Interviewer: The target is a HicB family antitoxin from the Terrabacteria group: MNDVRYAMLIQWSDEDQAYIVRLPDWERADRVLGPVTHGDTYEEALQHGLEALDALIASARKHQETLPEPQVFATA

The starting antibody Fv, numbered sequentially along each chain, is: VH: QVQLQESGPGLVKPSETLSLTCAVSGYKYISLYWFGWIRQPPGKGLEWIGSIDYSGTTYYNPSLKSRVTISVDTSKNQFSLKLSSVTAADTAVYYCAGLDGFLKALANWGQGTLVTVSS VL: QSVLTQPPSVSAAPGQKVTISCSGSSSNIGGHYVSWYQQLPGTAPKLLIYDLDLRPSGIPDRFSGSKSGTSATLGITGLQTGDEADYYCGTIDSNRRYVFGGGTKLEIK

Computed backbone of the complex, before any changes:
Amino acid sequence: MNDVRYAMLIQWSDEDQAYIVRLPDWERADRVLGPVTHGDTYEEALQHGLEALDALIASARKHQETLPEPQVFATA
Amino acid sequence: QVQLQESGPGLVKPSETLSLTCAVSGYKYISLYWFGWIRQPPGKGLEWIGSIDYSGTTYYNPSLKSRVTISVDTSKNQFSLKLSSVTAADTAVYYCAGLDGFLKALANWGQGTLVTVSS
Amino acid sequence: QSVLTQPPSVSAAPGQKVTISCSGSSSNIGGHYVSWYQQLPGTAPKLLIYDLDLRPSGIPDRFSGSKSGTSATLGITGLQTGDEADYYCGTIDSNRRYVFGGGTKLEIK
């Protein structure tokens, strides 16, 4: 499938009683304003996060826009 | 179903503070949303006043920033607008609305409440 | 003065097609997708188009959106008398502030 290297952050929310998913590279590029999806388990949150990412990439390609630059892990 | 409802006094005297509350219900994952205040003077267009995310970070229209405060009460799922030092130019229908952070769009709107500034 | 510029009014006959333009800048439309809102007389606005060209459930496909550079366009085909309303474009800007166009009154003659 697509070989993309975007970060995904999965955190528990006491308010929503669910794991909340953020895509930091897409937030930094102003392509989303905050959390994009959720899940009841880590696995569900990951799957929903991947689906959200696929939708964002598809939309960017449909509109002939460049994809955000991923911020990859770096040693200090 | 997602619902937003504005409440507050319909009449405010000049130089006083306009104060409105938006009650939010029906959101399952409220952390995914920002909430905004928009106003519309009679017969005129929409003007965005400001937005607040559920954690309390705010963004304001620069033309109003010195007079506006938006806050959240997470225990009541309520958002507030305070607009100080009002004049007749602040007479408008005031809406609250939910901004979907993924869609970047004002997906849900309250019915609006008219606030008249008059002696 | 609205941040985004729209024509004040447009008119067309039932069954015809109309477009409504929305002009902005690189800090708003140029870098972000546009949403469109319909406001029927005496009602709150409702979301009509988001993410440039997508429709919420219940919005018929005769409503369409597009963008070119720093301008966006709402298209409405098969005009019906119930489409008579004010139409607003809106977008988030580079400082996470929301901006609207001045609105366009659609008149069906």

Where does it sit?

Designer: The heavy chain meets the target's loop around L33, its E15–D16 turn and nearby strands. The light chain reaches target D30, K62, H63 and E65. Every structure and outcome here is predicted, and none is measured.

Interviewer: What comes of heavy-chain G101A?

Designer: The glycine makes a backbone hydrogen bond with target L33. The predicted effect is positive, so this becomes the parent, on which later changes build. Alanine keeps the bond and rests against target L33 and G34, while heavy-chain W34 gains a hydrogen bond to L33's backbone. The methyl probably fills a small gap.

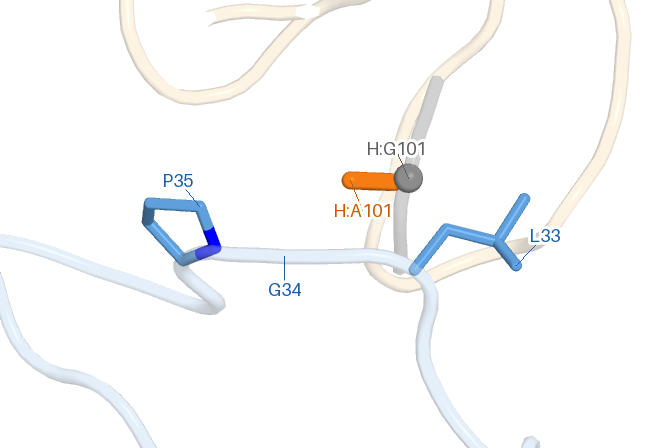
Heavy-chain G101A, with the old residue gray, the new orange, and target L33, G34 and P35 blue. The close-ups each come from a single predicted structure, whose polar contacts are dashed; the discussion ignores those that don't recur across predictions.

Interviewer: And heavy-chain Y29S+L32H+Y54W+A101V?

Designer: Y29 touches target D16, A18 and H38; L32, target P35 and T37; Y54, target R22, G34 and P35; A101, target L33 and G34. The predicted effect is neutral, and the parent stays. Serine, histidine and tryptophan form new hydrogen bonds, perhaps offset by losing the bond to target R22 and some packing.

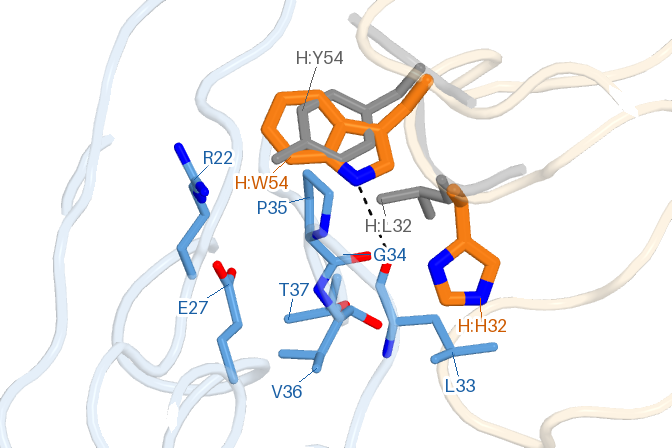
Heavy-chain Y54W+L32H near target R22, L33, P35 and V36.

Interviewer: What about heavy-chain Y29L+F102I?

Designer: Y29 lies as before, and F102 nestles among target V32, V36, A52 and L56. The calculation disfavors the pair. Leucine retains only target H38, and isoleucine only target V36, suggesting that they lack the rings' reach.

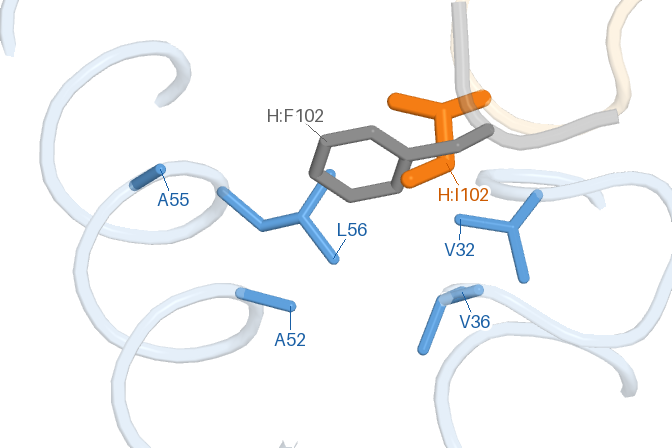
Heavy-chain F102I with target V32, V36, A52 and L56.

Interviewer: How does light-chain I92V fare?

Designer: I92 leans on target L33. The variant is level by the score and is not kept. Valine still reaches that leucine, so the extra carbon seems dispensable.

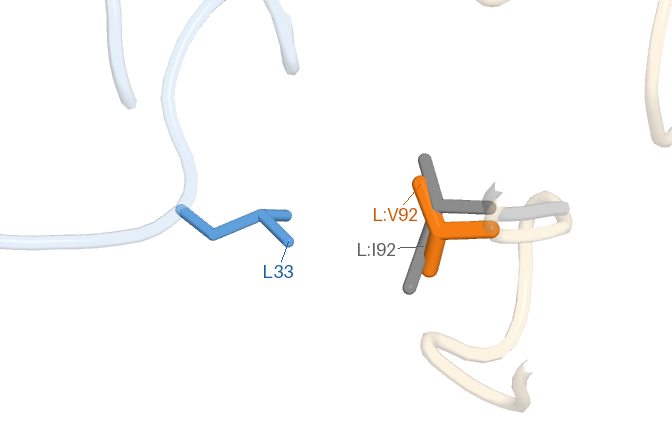
Light-chain I92V beside target L33.

Interviewer: And heavy-chain I30M+Y54F?

Designer: I30 touches target E15 and bonds through its backbone to target D16, while Y54 hydrogen-bonds to target R22. The pair is expected to help and is carried forward. Methionine keeps only the backbone bond, and phenylalanine only the ring's packing. These contacts do not explain the gain.

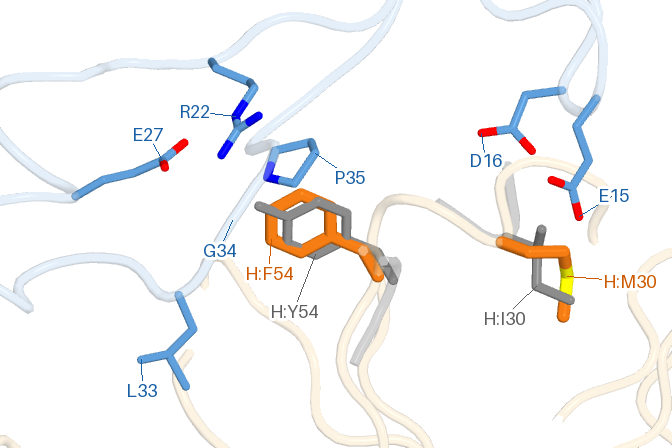
Heavy-chain I30M+Y54F near target E15, D16, R22 and P35.

Interviewer: What happens with heavy-chain K28R+F54Y?

Designer: K28 grazes target D16 and Q17, and F54 covers target R22, G34 and P35. The calculation has no preference, so the parent stands. Arginine forms a salt bridge with target D40, and tyrosine restores the bond to target R22. Such polar contacts may only repay the cost of shedding water.

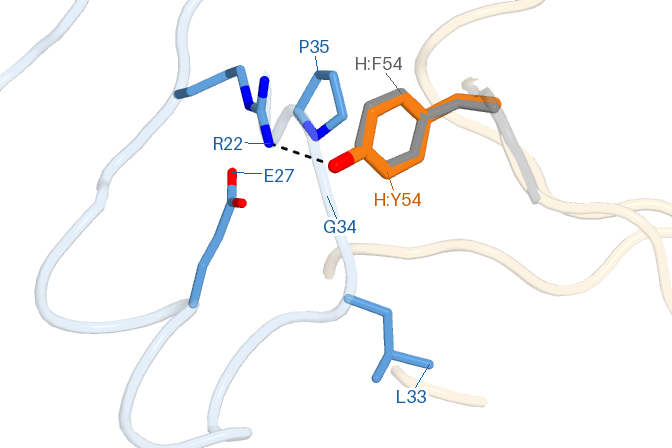
Heavy-chain F54Y with target R22, G34 and P35.

Interviewer: How about heavy-chain F102R+K104L?

Designer: F102 contacts target V36, A52 and L56, and K104 lies along target R31, V32 and L33. This trial is inferior by the score. Arginine loses target L56, leucine loses target R31, and heavy-chain L99 leaves target L33. Charge probably suits that hydrophobic patch poorly, though either change could be responsible.

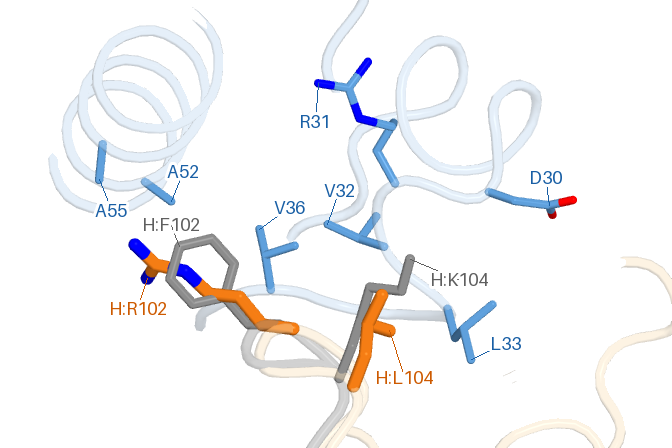
Heavy-chain F102R+K104L near target R31, L33, V36 and A52.

Interviewer: And heavy-chain S31V with light-chain Y33M+D51G+L52Q?

Designer: S31, Y33 and D51 hydrogen-bond to target D16, E65 and S59 respectively, and L52 touches target H63. The predicted effect is strongly negative. No reliable placement emerges, so blaming lost hydrogen bonds is only a guess.

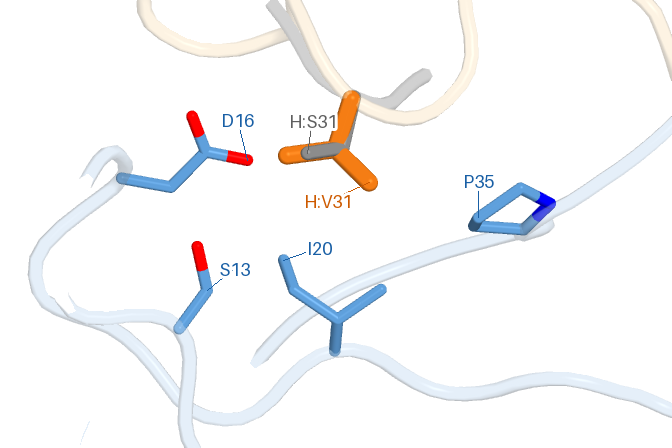
Heavy-chain S31V, overlaid on the parent's pose, near target S13, D16 and I20.

Interviewer: What of heavy-chain S31D+L99I with light-chain L52A+D53Y?

Designer: S31 bonds to target D16, L99 touches target L33, L52 meets target H63, and D53 pairs with target K62 and H63. The calculation heavily disfavors this set. Despite new hydrogen bonds, the aspartate sits near negatively charged target D16, tyrosine forfeits the salt bridge to target K62, and isoleucine and alanine scarcely reach their partners. Each could contribute.

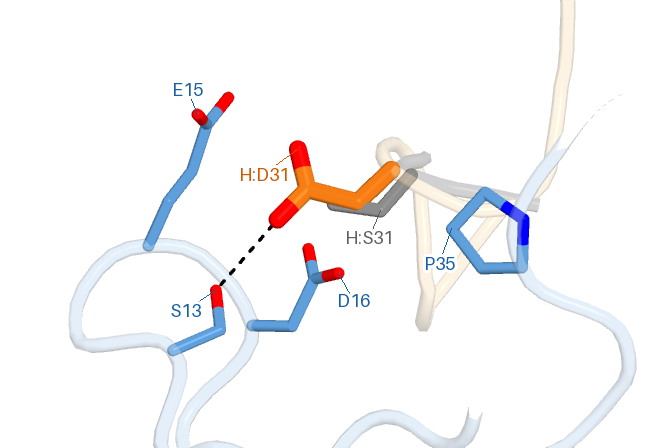
Heavy-chain S31D beside target S13, E15 and D16.

Interviewer: And heavy-chain Y29W+S31K+F54Y with light-chain L52Y?

Designer: Y29 now touches target A18 and H38, while S31, F54 and L52 meet target D16, R22 and H63 respectively. The combination is superior by the score and becomes the parent. Lysine forms a salt bridge with target E15, and the new W29, Y54 and Y52 hydrogen-bond to target H38, R22 and E65 respectively. Positive charge plausibly suits the acidic turn, but no change is isolated.

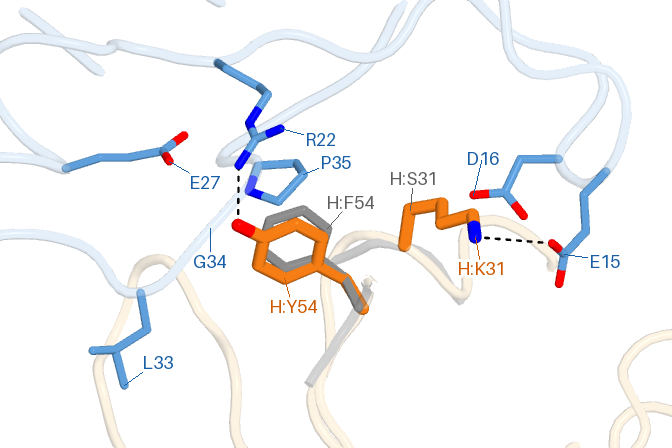
Heavy-chain S31K+F54Y near target E15, D16 and R22.

Interviewer: Where does heavy-chain K28R+A101Y with light-chain D53G+I92R land?

Designer: K28 skims target D16, A101 and I92 press on target L33, and D53 engages target K62 and H63. These changes are expected to hurt greatly. The complex cannot be modelled with confidence. Crowding by tyrosine, charge beside target L33 and a lost salt bridge are all possible causes.

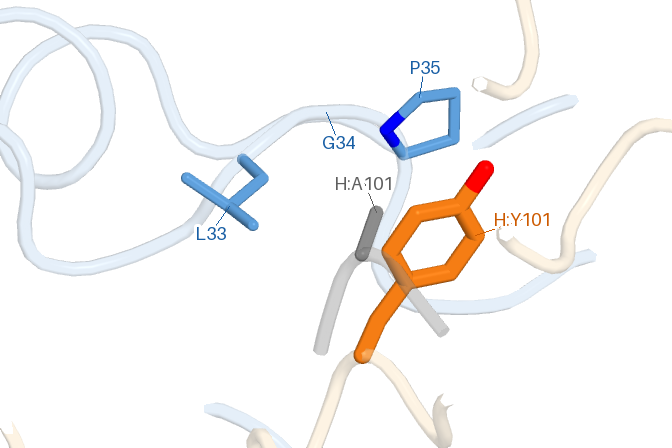
Heavy-chain A101Y with target L33, G34 and P35.

Interviewer: And heavy-chain Y27Q with light-chain D51L?

Designer: Y27 has no stable target contact, and D51 only brushes target S59 and H63. The predicted effect is negative. The replacements are equally detached, and contacts elsewhere show both gains and losses, leaving no clear explanation.

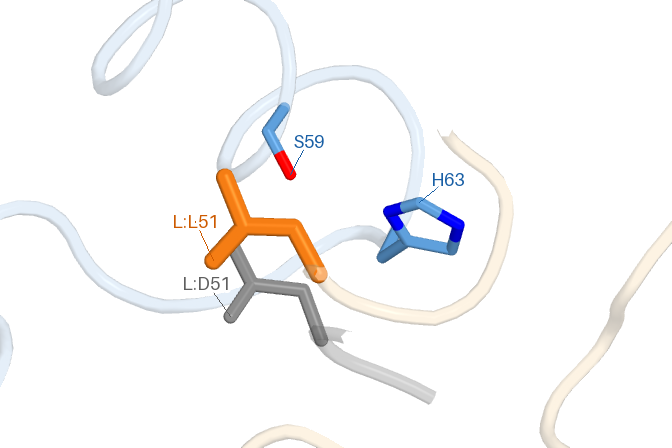
Light-chain D51L near target S59 and H63.

Interviewer: What does heavy-chain Y27R+W29Y do?

Designer: Y27 remains off the target, while W29 packs and hydrogen-bonds with target H38. The calculation favors the pair, making it the parent. The restored tyrosine spans target D16, A18 and H38, and arginine finds no lasting partner. Broader packing may help, as might long-range attraction to this acidic target.

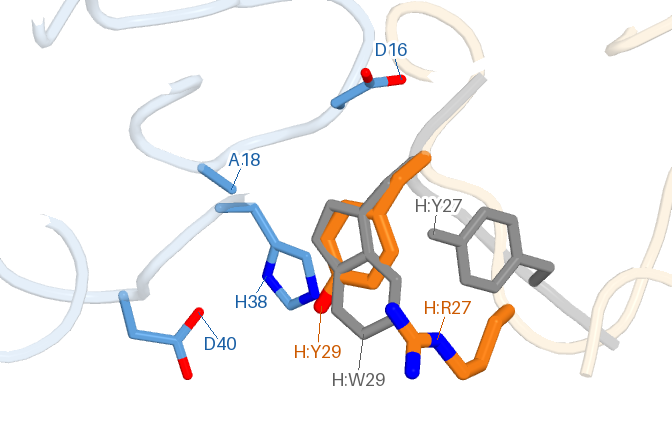
Heavy-chain Y27R+W29Y with target D16, A18, H38 and D40.

Interviewer: And heavy-chain K31S+K104L?

Designer: K31 pairs with target E15 and touches target D16 and I20. K104 lies along the target loop, bonding to its R31 backbone. The variant is far inferior by the score. Serine bonds to target D16 but loses the salt bridge, leucine keeps the packing but loses the backbone bond, and heavy-chain L99 leaves target L33. Any of these losses might matter.

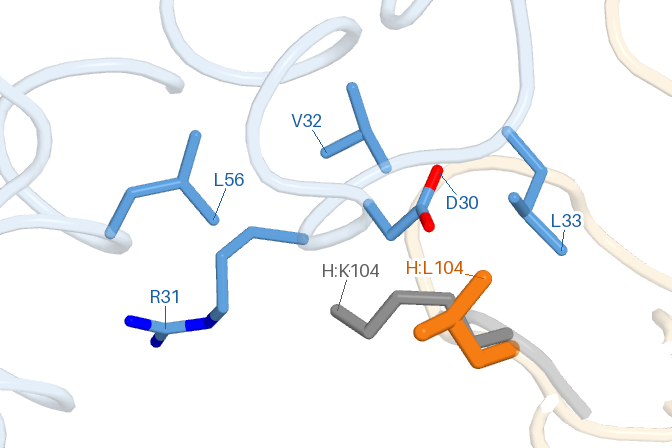
Heavy-chain K104L beside target R31, V32 and L33.

Interviewer: What about heavy-chain K31S with light-chain G31N?

Designer: K31 has those same partners, and G31 has no consistent one. The predicted effect is neutral, so the parent remains. Serine again bonds to target D16, and asparagine adds no steady contact. Unless asparagine compensates indirectly, this points to heavy-chain K104L as the previous trial's main liability.

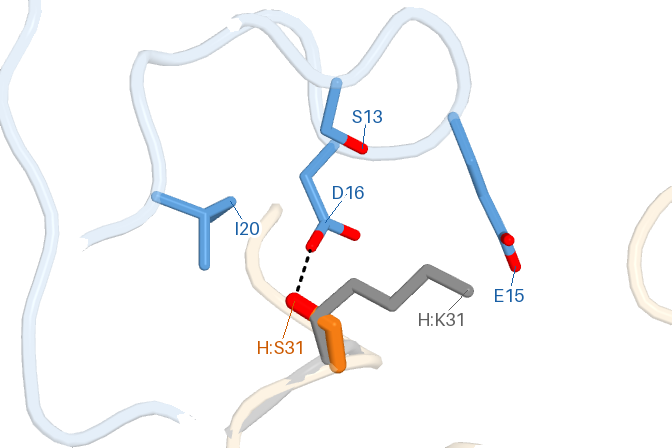
Heavy-chain K31S near target E15, D16 and I20.

Interviewer: Which design is best overall?

Designer: The one carrying heavy-chain Y27R+I30M+S31K+G101A and light-chain L52Y. It is far superior to the start by the score, with a confidently predicted interface. Its sequence is: VH: QVQLQESGPGLVKPSETLSLTCAVSGRKYMKLYWFGWIRQPPGKGLEWIGSIDYSGTTYYNPSLKSRVTISVDTSKNQFSLKLSSVTAADTAVYYCAGLDAFLKALANWGQGTLVTVSS VL: QSVLTQPPSVSAAPGQKVTISCSGSSSNIGGHYVSWYQQLPGTAPKLLIYDYDLRPSGIPDRFSGSKSGTSATLGITGLQTGDEADYYCGTIDSNRRYVFGGGTKLEIK

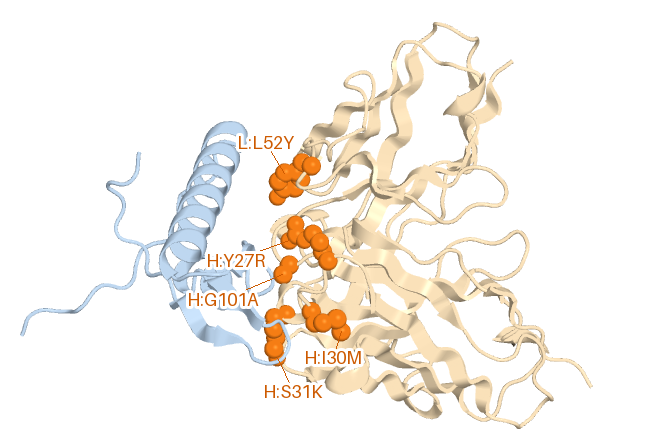
The final complex, with the target pale blue, the binder pale orange, and side chains differing from the start as orange spheres.

Interviewer: What does this target want from a binder?

Designer: The predictions favor a close fit around target L33, supplied by heavy-chain W34, L99 and A101 and light-chain isoleucine or valine at 92. Alanine at heavy-chain 101 is the only gain traced to a single change. They also favor keeping aromatic heavy-chain F102 against the hydrophobic patch, and heavy-chain K104 along the loop's backbone.

Around that core, the favored design has heavy-chain tyrosines at 29 and 54, though phenylalanine also seems to serve at 54. Heavy-chain 31 takes lysine or serine beside the acidic turn, while light-chain Y33, Y52 and D53 offer polar partners to target K62, H63 and E65.

The warnings come from combined changes, so they are tentative. Avoid acid at heavy-chain 31, a bulky ring at 101, smaller or charged residues at 102, leucine at 104, and stripping the light chain's polar contacts. An added hydrogen bond or salt bridge does not guarantee a predicted gain.